The target was an NAD(P)-binding domain-containing protein from Streptomyces, possibly just one domain of it. Its binding site combined a largely hydrophobic β-strand, the helices around it and an acidic side chain near the N-terminus.

Target sequence: MERIGIIGVGEIGRAVVEGLSDGVEEPPEIHLSPRGARTAAELAGRYPNVRARAGNQDVVDGSDVVIVAVRPQDRAEALDALLVGLGRPGRPS

Starting antibody Fv: VH: QVQLVESGGGVVQPGRSLRLSCAASGFTFAISSMHWVRQAPGKGLEWVAIIQFDGSKKYYADSVKGRFTISRDNSKNTLHLQMNSLRAEDTAIYYCARLPSLSNILIIFTKNYVWGQGTTVTVSS VL: QSVLTQPPSVSEAPRQRVTISCSGSSSFIGSNYINWYQQFPGKAPKLLIYYDRQRPSGVSDRFSGSKSGTSASLAISGLQSEDEAYYYCAAFDYSLNRYVFGGGTKLTVL

Co-folded model of the target and the binder:
């Protein structure tokens, strides 16, 4: 089962967590970024499969799928940063 | 392991319908945008349709728009293609696929991209 | 008009380097990431390169992608007979929300 990371936890990120977890027998492991820390802490307390992480790199490192909720104008920059972080050789597992 | 398995292909007459299915395993289907891609005998790849992870947006190639409907059932990890008013030019191997593609709403980056083995649709009189 | 153009065929000797081009308008190439697929006859396509130059796990570093101006390129170094296949460039067109494939290039190893 893929581990799921969410960067930029807001209304959309909450809906994704709830959709993957509510009424699900074996929900996936979900890692939340610290942005929106109140929302991240609330969801982590509500769902045993959900963990709030210290930083974005911790989310990326612990995940097989990364979801980034950003404004449309910020997408290209966010994707480029994500691709740089994921493409680095020699990163420990 | 990450896998996609298509089914539902067959031989049908023009004007008839077929429904293709695709069973997904080994990845989180419910957050994956999914595609159908076809390949006519001896020809290149032709994109057919995309459905966003939650089913909210669907887009089609002009050659199939109005005749084909893409759908998904996230509770069963299945993707479907309803093909109505079939024509001889729809004859192809049909692949379901998880392809590198980005939505306008969310960036969803995954490490596991995969194609199914394909299912063959033949439309002939 | 989101069109990706590839040469119908290329050939090169073993152990050499070959480049397969994928051309489009400068606005299309500049606005969209290019992916590359390998397909052997009778088999499903396989992803070789995604988002211009990222290589999936298990794909040899003999394969590399690049993009400049009006074109993207797939380079294959140390050419082997097993590389003989069809190669497709592709992109998700953000403006139309459609996936686009090039026409494909048959690689022959001499």

Every structure and binding effect described here was computed, not measured. Binder residues carry the prefix VH or VL, and residues without a prefix belong to the target. Numbering runs sequentially along each chain.

In the starting model, CDR-H3 lay alongside the target's strand, with backbone hydrogen bonds joining VH I107 to V68, VH F109 to V66 and VH K111 to D64. CDR-H1 covered E2 and I4, VH R98 formed a salt bridge with E2, and VL Y33 and VL Y51 rested on the helix bearing L83. Each step mutated the baseline, meaning the best design so far, and was compared with it.

Step 1 made the VL Q54→V variant, which was predicted to keep about the affinity of the baseline. The glutamine, in CDR-L2, had only grazed L83 and G87, and the valine only grazed L83. Elsewhere, VH I105 gained contacts while VH I31 and VH L102 lost some. The mutation was not kept.

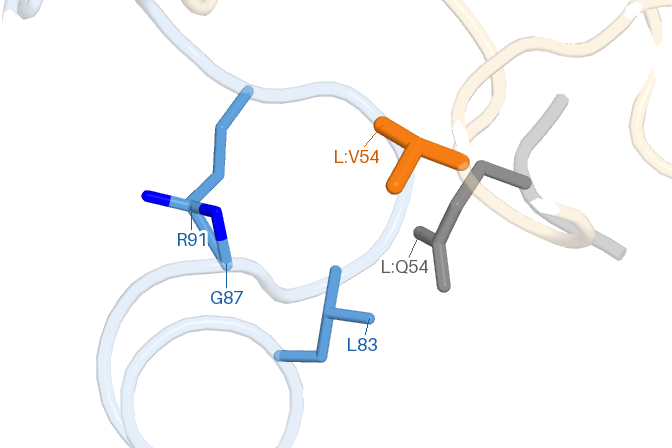
VL Q54→V near L83, G87 and R91, with the old side chain in gray, the new one in orange and target residues in blue. Dashes in these pictures mark polar contacts in a single prediction; some don't hold up in repeat predictions, and the text doesn't count them.

After VH T28→I, VH A30→R and VH I105→G in step 2, the computed affinity was higher. In CDR-H1, VH I28 gave up the threonine's side-chain hydrogen bond to E2 but kept the backbone one, and it nestled among M1, E2, I4 and P28. VH R30 reached the backbone of L20, whereas the alanine had lacked a steady partner. In CDR-H3, VH G105 replaced glancing contacts at I12 and V70 with a backbone hydrogen bond to R75. Broader packing and new hydrogen bonds may both have helped, though no single mutation could be credited. All three entered the baseline.

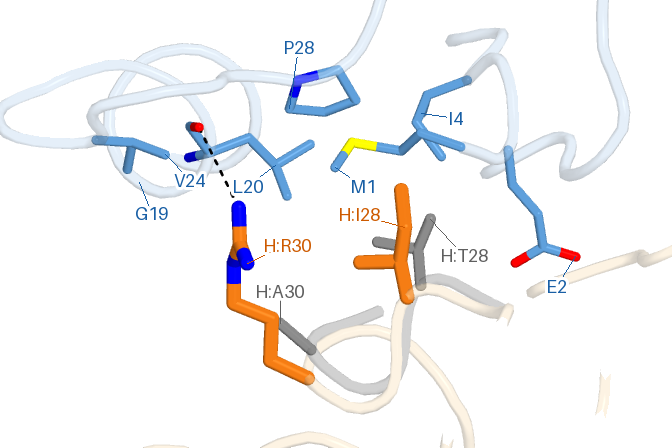
VH T28→I and VH A30→R, with M1, E2, I4, L20 and P28.

The short version for step 3, VH I31→E: much worse predicted binding. This CDR-H1 isoleucine had sat against I4, L20 and V65, and with glutamate the binder could not be placed reliably. A carboxylate is costly to strip of water, and this greasy patch probably offered nothing in return. The isoleucine stayed.

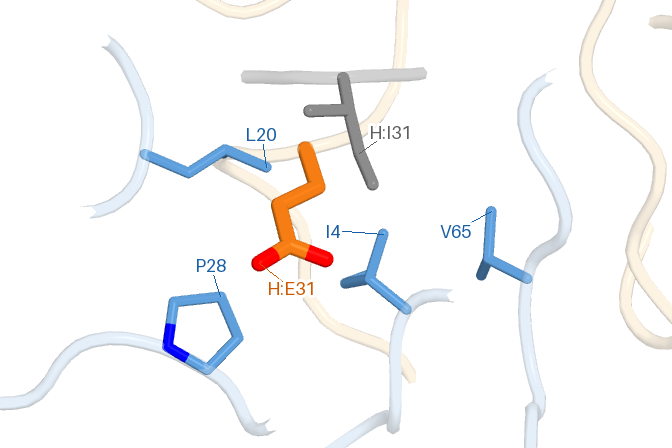
VH I31→E, with I4, L20, P28 and V65.

In step 4, due to VH R98→G, the modelled interaction was severely undermined. The arginine, at the base of CDR-H3, had paired with the negative charge of E2, and the glycine variant had no dependable binding geometry. Loss of the salt bridge was a plausible cause, although glycine may also have loosened the loop. The mutation was dropped.

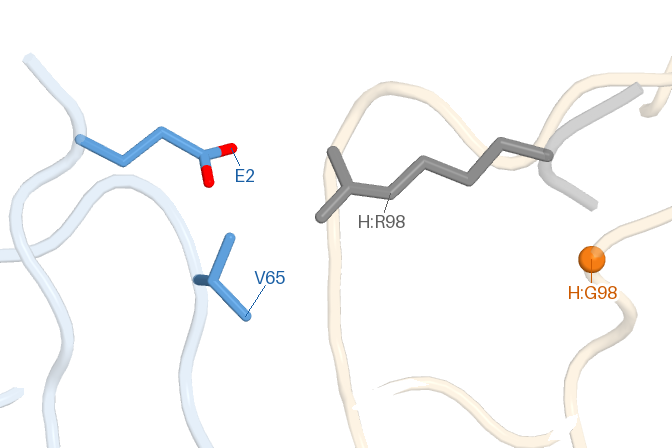
VH R98→G, with E2 and V65.

With VH F27→I and VH F109→R in step 5, the binder was predicted to grip the target less well. VH I27 still touched E2, as the ring had. VH F109 had bonded to the V66 backbone and leaned on L83 and L86, but the arginine merely brushed the strand. The pairing slipped by one residue, so that VH L106 bonded to V68 and VH I108 to V66. A charge facing the helix's leucines may have caused the slip, though it was not tested alone. Neither mutation was kept.

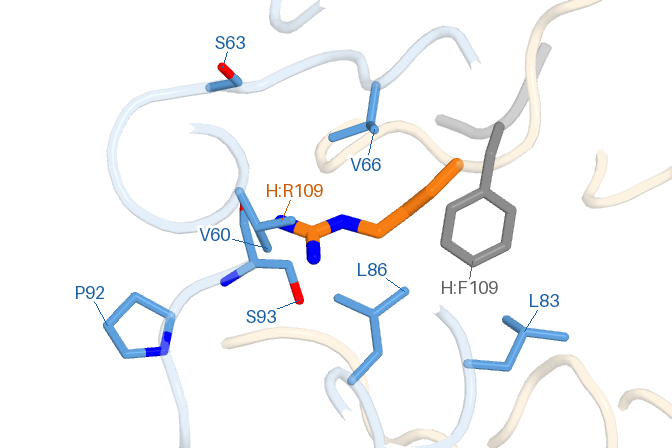
VH F109→R, with V66, L83 and L86 among its neighbours.

Step 6 combined VH F27→L, VH I107→Q and VL Y33→N, a variant expected to roughly match the baseline's affinity. VH L27 drew away from E2, and VL N33, in CDR-L1, lost the tyrosine's contact with L83. VH Q107 no longer lay against R75 but preserved both the packing and the backbone bond at V68. This suggested that these side chains had some latitude while the strand pairing held. The baseline was unchanged.

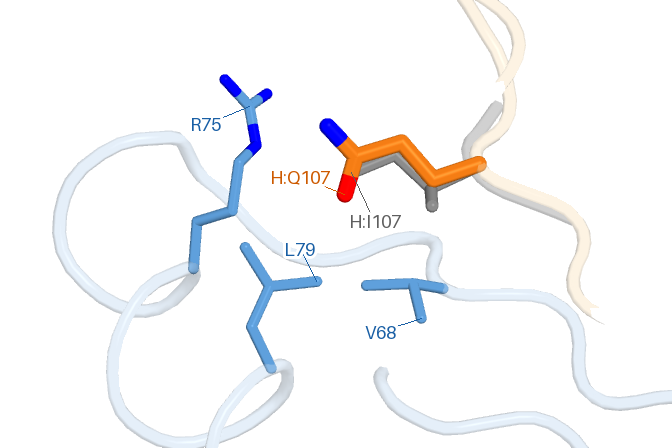
VH I107→Q, with V68, R75 and L79.

After VH F109→I in step 7, the predicted affinity was higher. The backbone bond to V66 survived, while the side chain exchanged L83 and L86 for L79 and L82 on the same helix. Isoleucine is hydrophobic and β-branched, so it may have suited both these leucines and the extended backbone better than the ring had. It joined the baseline.

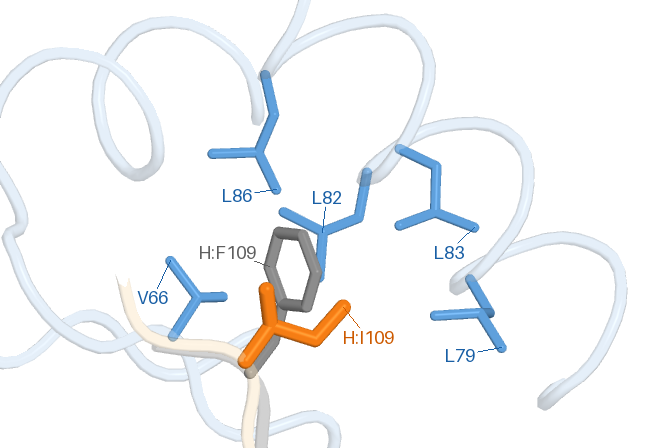
VH F109→I, with V66, L79, L82, L83 and L86.

The short version for step 8, VL Q54→V on the updated baseline: better predicted binding. Here the glutamine had rested on L83, and the valine settled against L86, a natural partner for a small nonpolar group. The same mutation had made little difference in step 1, so its value evidently depended on the intervening changes, perhaps because VH I109 had left L86 more accessible. The valine was carried forward.

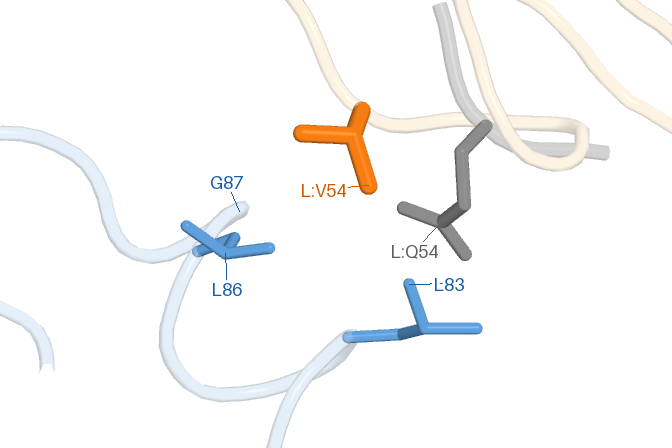
VL Q54→V, with L83, L86 and G87.

In step 9, due to VH L106→F, the computed interaction was greatly weakened. This CDR-H3 leucine had fitted against V16 and I67, and phenylalanine touched both and added I12. The contacts alone did not explain the loss, although the rigid ring may have been too bulky for the space between helix and strand. The leucine remained.

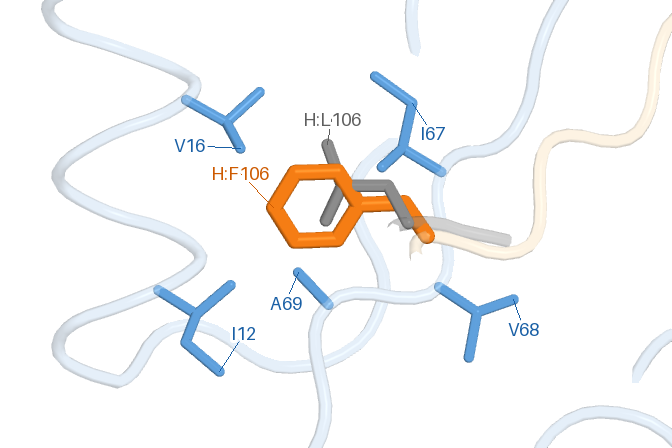
VH L106→F, with I12, V16 and I67.

With VH T110→I and VL Y50→W in step 10, the binder's modelled grip was far worse. In CDR-H3, the threonine's hydrogen bond to the D64 backbone gave way to nonpolar contact with V65, and neighbouring VH K111 shifted its packing from L86 to D64. The framework residue VL W50 only skimmed L86, like the tyrosine before it. Added bulk at either position could have been responsible, and both mutations were discarded.

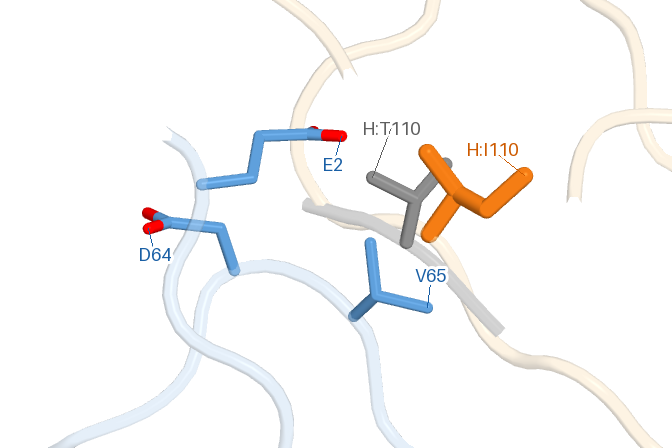
VH T110→I, with E2, D64 and V65.

Step 11 made the VL G30→R variant, which was predicted to retain about the same affinity. Neither residue at this CDR-L1 position held a steady contact with the target, so the new charge presumably had little to act on. VL V54 picked up L83 without apparent benefit, and the baseline stood.

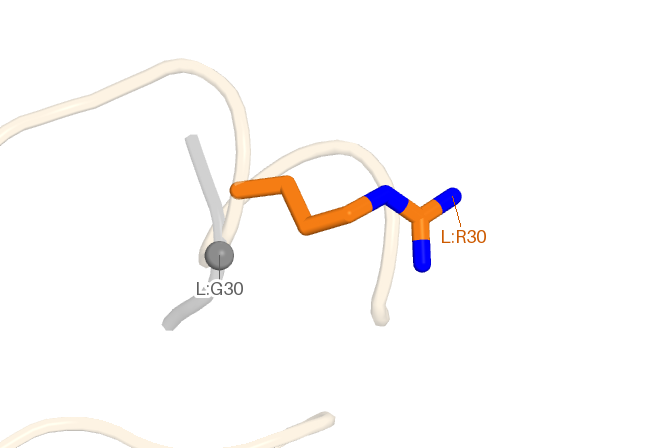
VL G30→R, with no target residue close enough to draw.

After VH I108→V, VL Y50→R and VL S57→R in step 12, the computed affinity was much lower. VH I108 had pressed against I67, whereas the shorter valine hardly reached the strand's residues. VL R50 stayed at the fringe of L86, and VL R57, in CDR-L2, made a new contact with S93. Thinner packing on the strand or a charge near the hydrophobic helix could each have hurt, but the effects were not separated. None of the three was kept.

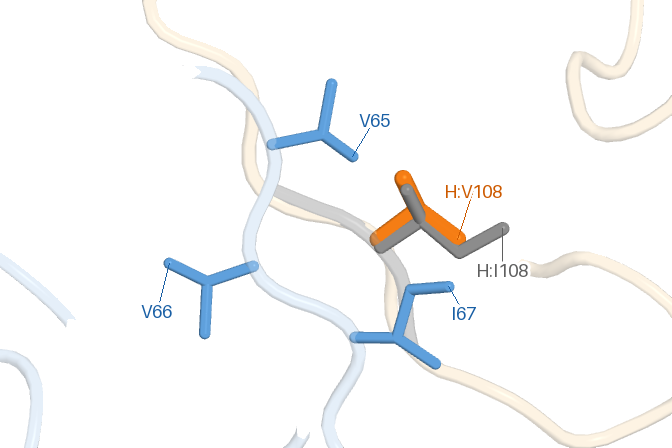
VH I108→V, with V65, V66 and I67.

The short version for step 13, VH S33→N with VH T110→S: better expected binding. Neither VH S33 nor VH N33, in CDR-H1, engaged the target steadily. VH S110 lost the threonine's hydrogen bond and lay only loosely by E2, D64 and V65, while VH K111 gained packing against D64. These contacts did not readily explain the gain, but they suggested that losing the same bond had not by itself caused the drop in step 10. Both mutations entered the baseline.

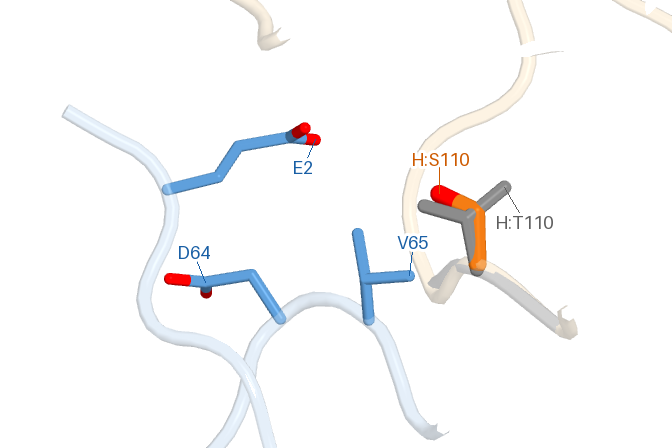
VH T110→S, with E2, D64 and V65.

In step 14, due to VH L102→W and VH K111→L, both in CDR-H3, the predicted interaction was badly undermined. The tryptophan made fuller contact with L79 than the leucine had. VH L111 kept the backbone pairing with D64 and still touched D64 and L86, but it lacked the lysine's hydrogen bonds to the backbones of V60 and S63. Their loss was a likely cause, though the tryptophan could not be ruled out. Both were dropped.

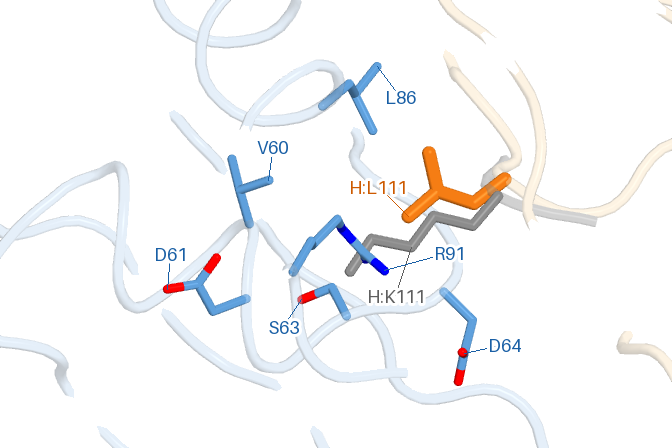
VH K111→L, with V60, S63, D64 and L86.

With VH K111→H, VL Y51→W and VL V54→Y in step 15, the binder was predicted to grip far less well. The histidine turned to S93, abandoning the lysine's bonds to V60, S63 and D64. In CDR-L2, VL W51 lost the contact with L83, and VL Y54 lay on L79 and L83 instead of L86. CDR-H1 also lost some packing. The result again pointed toward the lysine, but too much had changed to be sure. The baseline was retained.

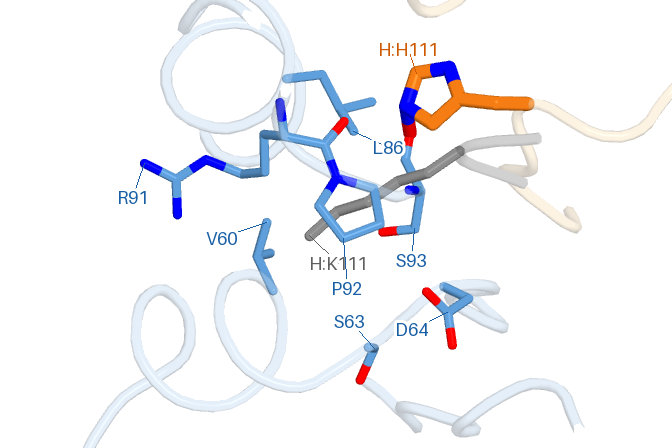
VH K111→H, with V60, S63, D64 and S93.

The best design was therefore the one from step 13, predicted to bind far better than the start, with a confidently modelled interface. It carried VH T28→I, VH A30→R, VH S33→N, VH I105→G, VH F109→I, VH T110→S and VL Q54→V.

Final design: VH: QVQLVESGGGVVQPGRSLRLSCAASGFIFRISNMHWVRQAPGKGLEWVAIIQFDGSKKYYADSVKGRFTISRDNSKNTLHLQMNSLRAEDTAIYYCARLPSLSNGLIIISKNYVWGQGTTVTVSS VL: QSVLTQPPSVSEAPRQRVTISCSGSSSFIGSNYINWYQQFPGKAPKLLIYYDRVRPSGVSDRFSGSKSGTSASLAISGLQSEDEAYYYCAAFDYSLNRYVFGGGTKLTVL

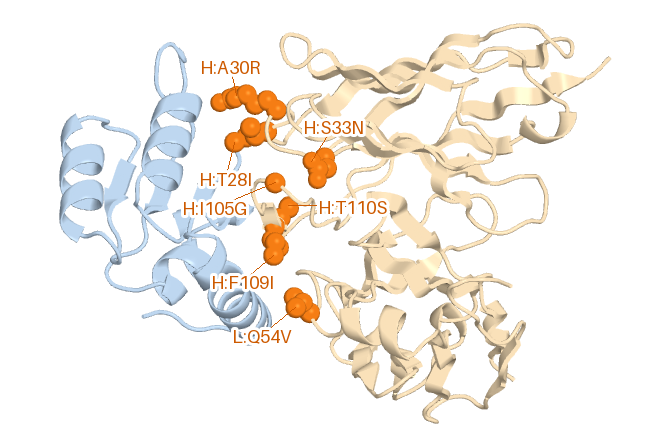
The final complex, with the target in pale blue, the binder in pale orange and the mutated side chains as orange spheres.

Overall, the predictions favored a CDR-H3 paired in register with the target's strand, through the backbones of VH I107, VH I109 and VH K111. They favored aliphatic side chains on the hydrophobic surfaces: VH I31 against I4 and V65, VH L106 against V16 and I67, VH I109 against L82 and, in that setting, VL V54 against L86. They also favored a positive partner for E2 in VH R98. With less certainty, since the mutations came in groups, they preferred isoleucine at VH 28 and VH 108, a small residue at VH 110, and lysine at VH 111 to reach the backbones of V60 and S63. They argued against placing charges on the hydrophobic patches, removing either VH R98 or VH K111, and adding aromatic bulk at VH 106, even though it touched more of the target.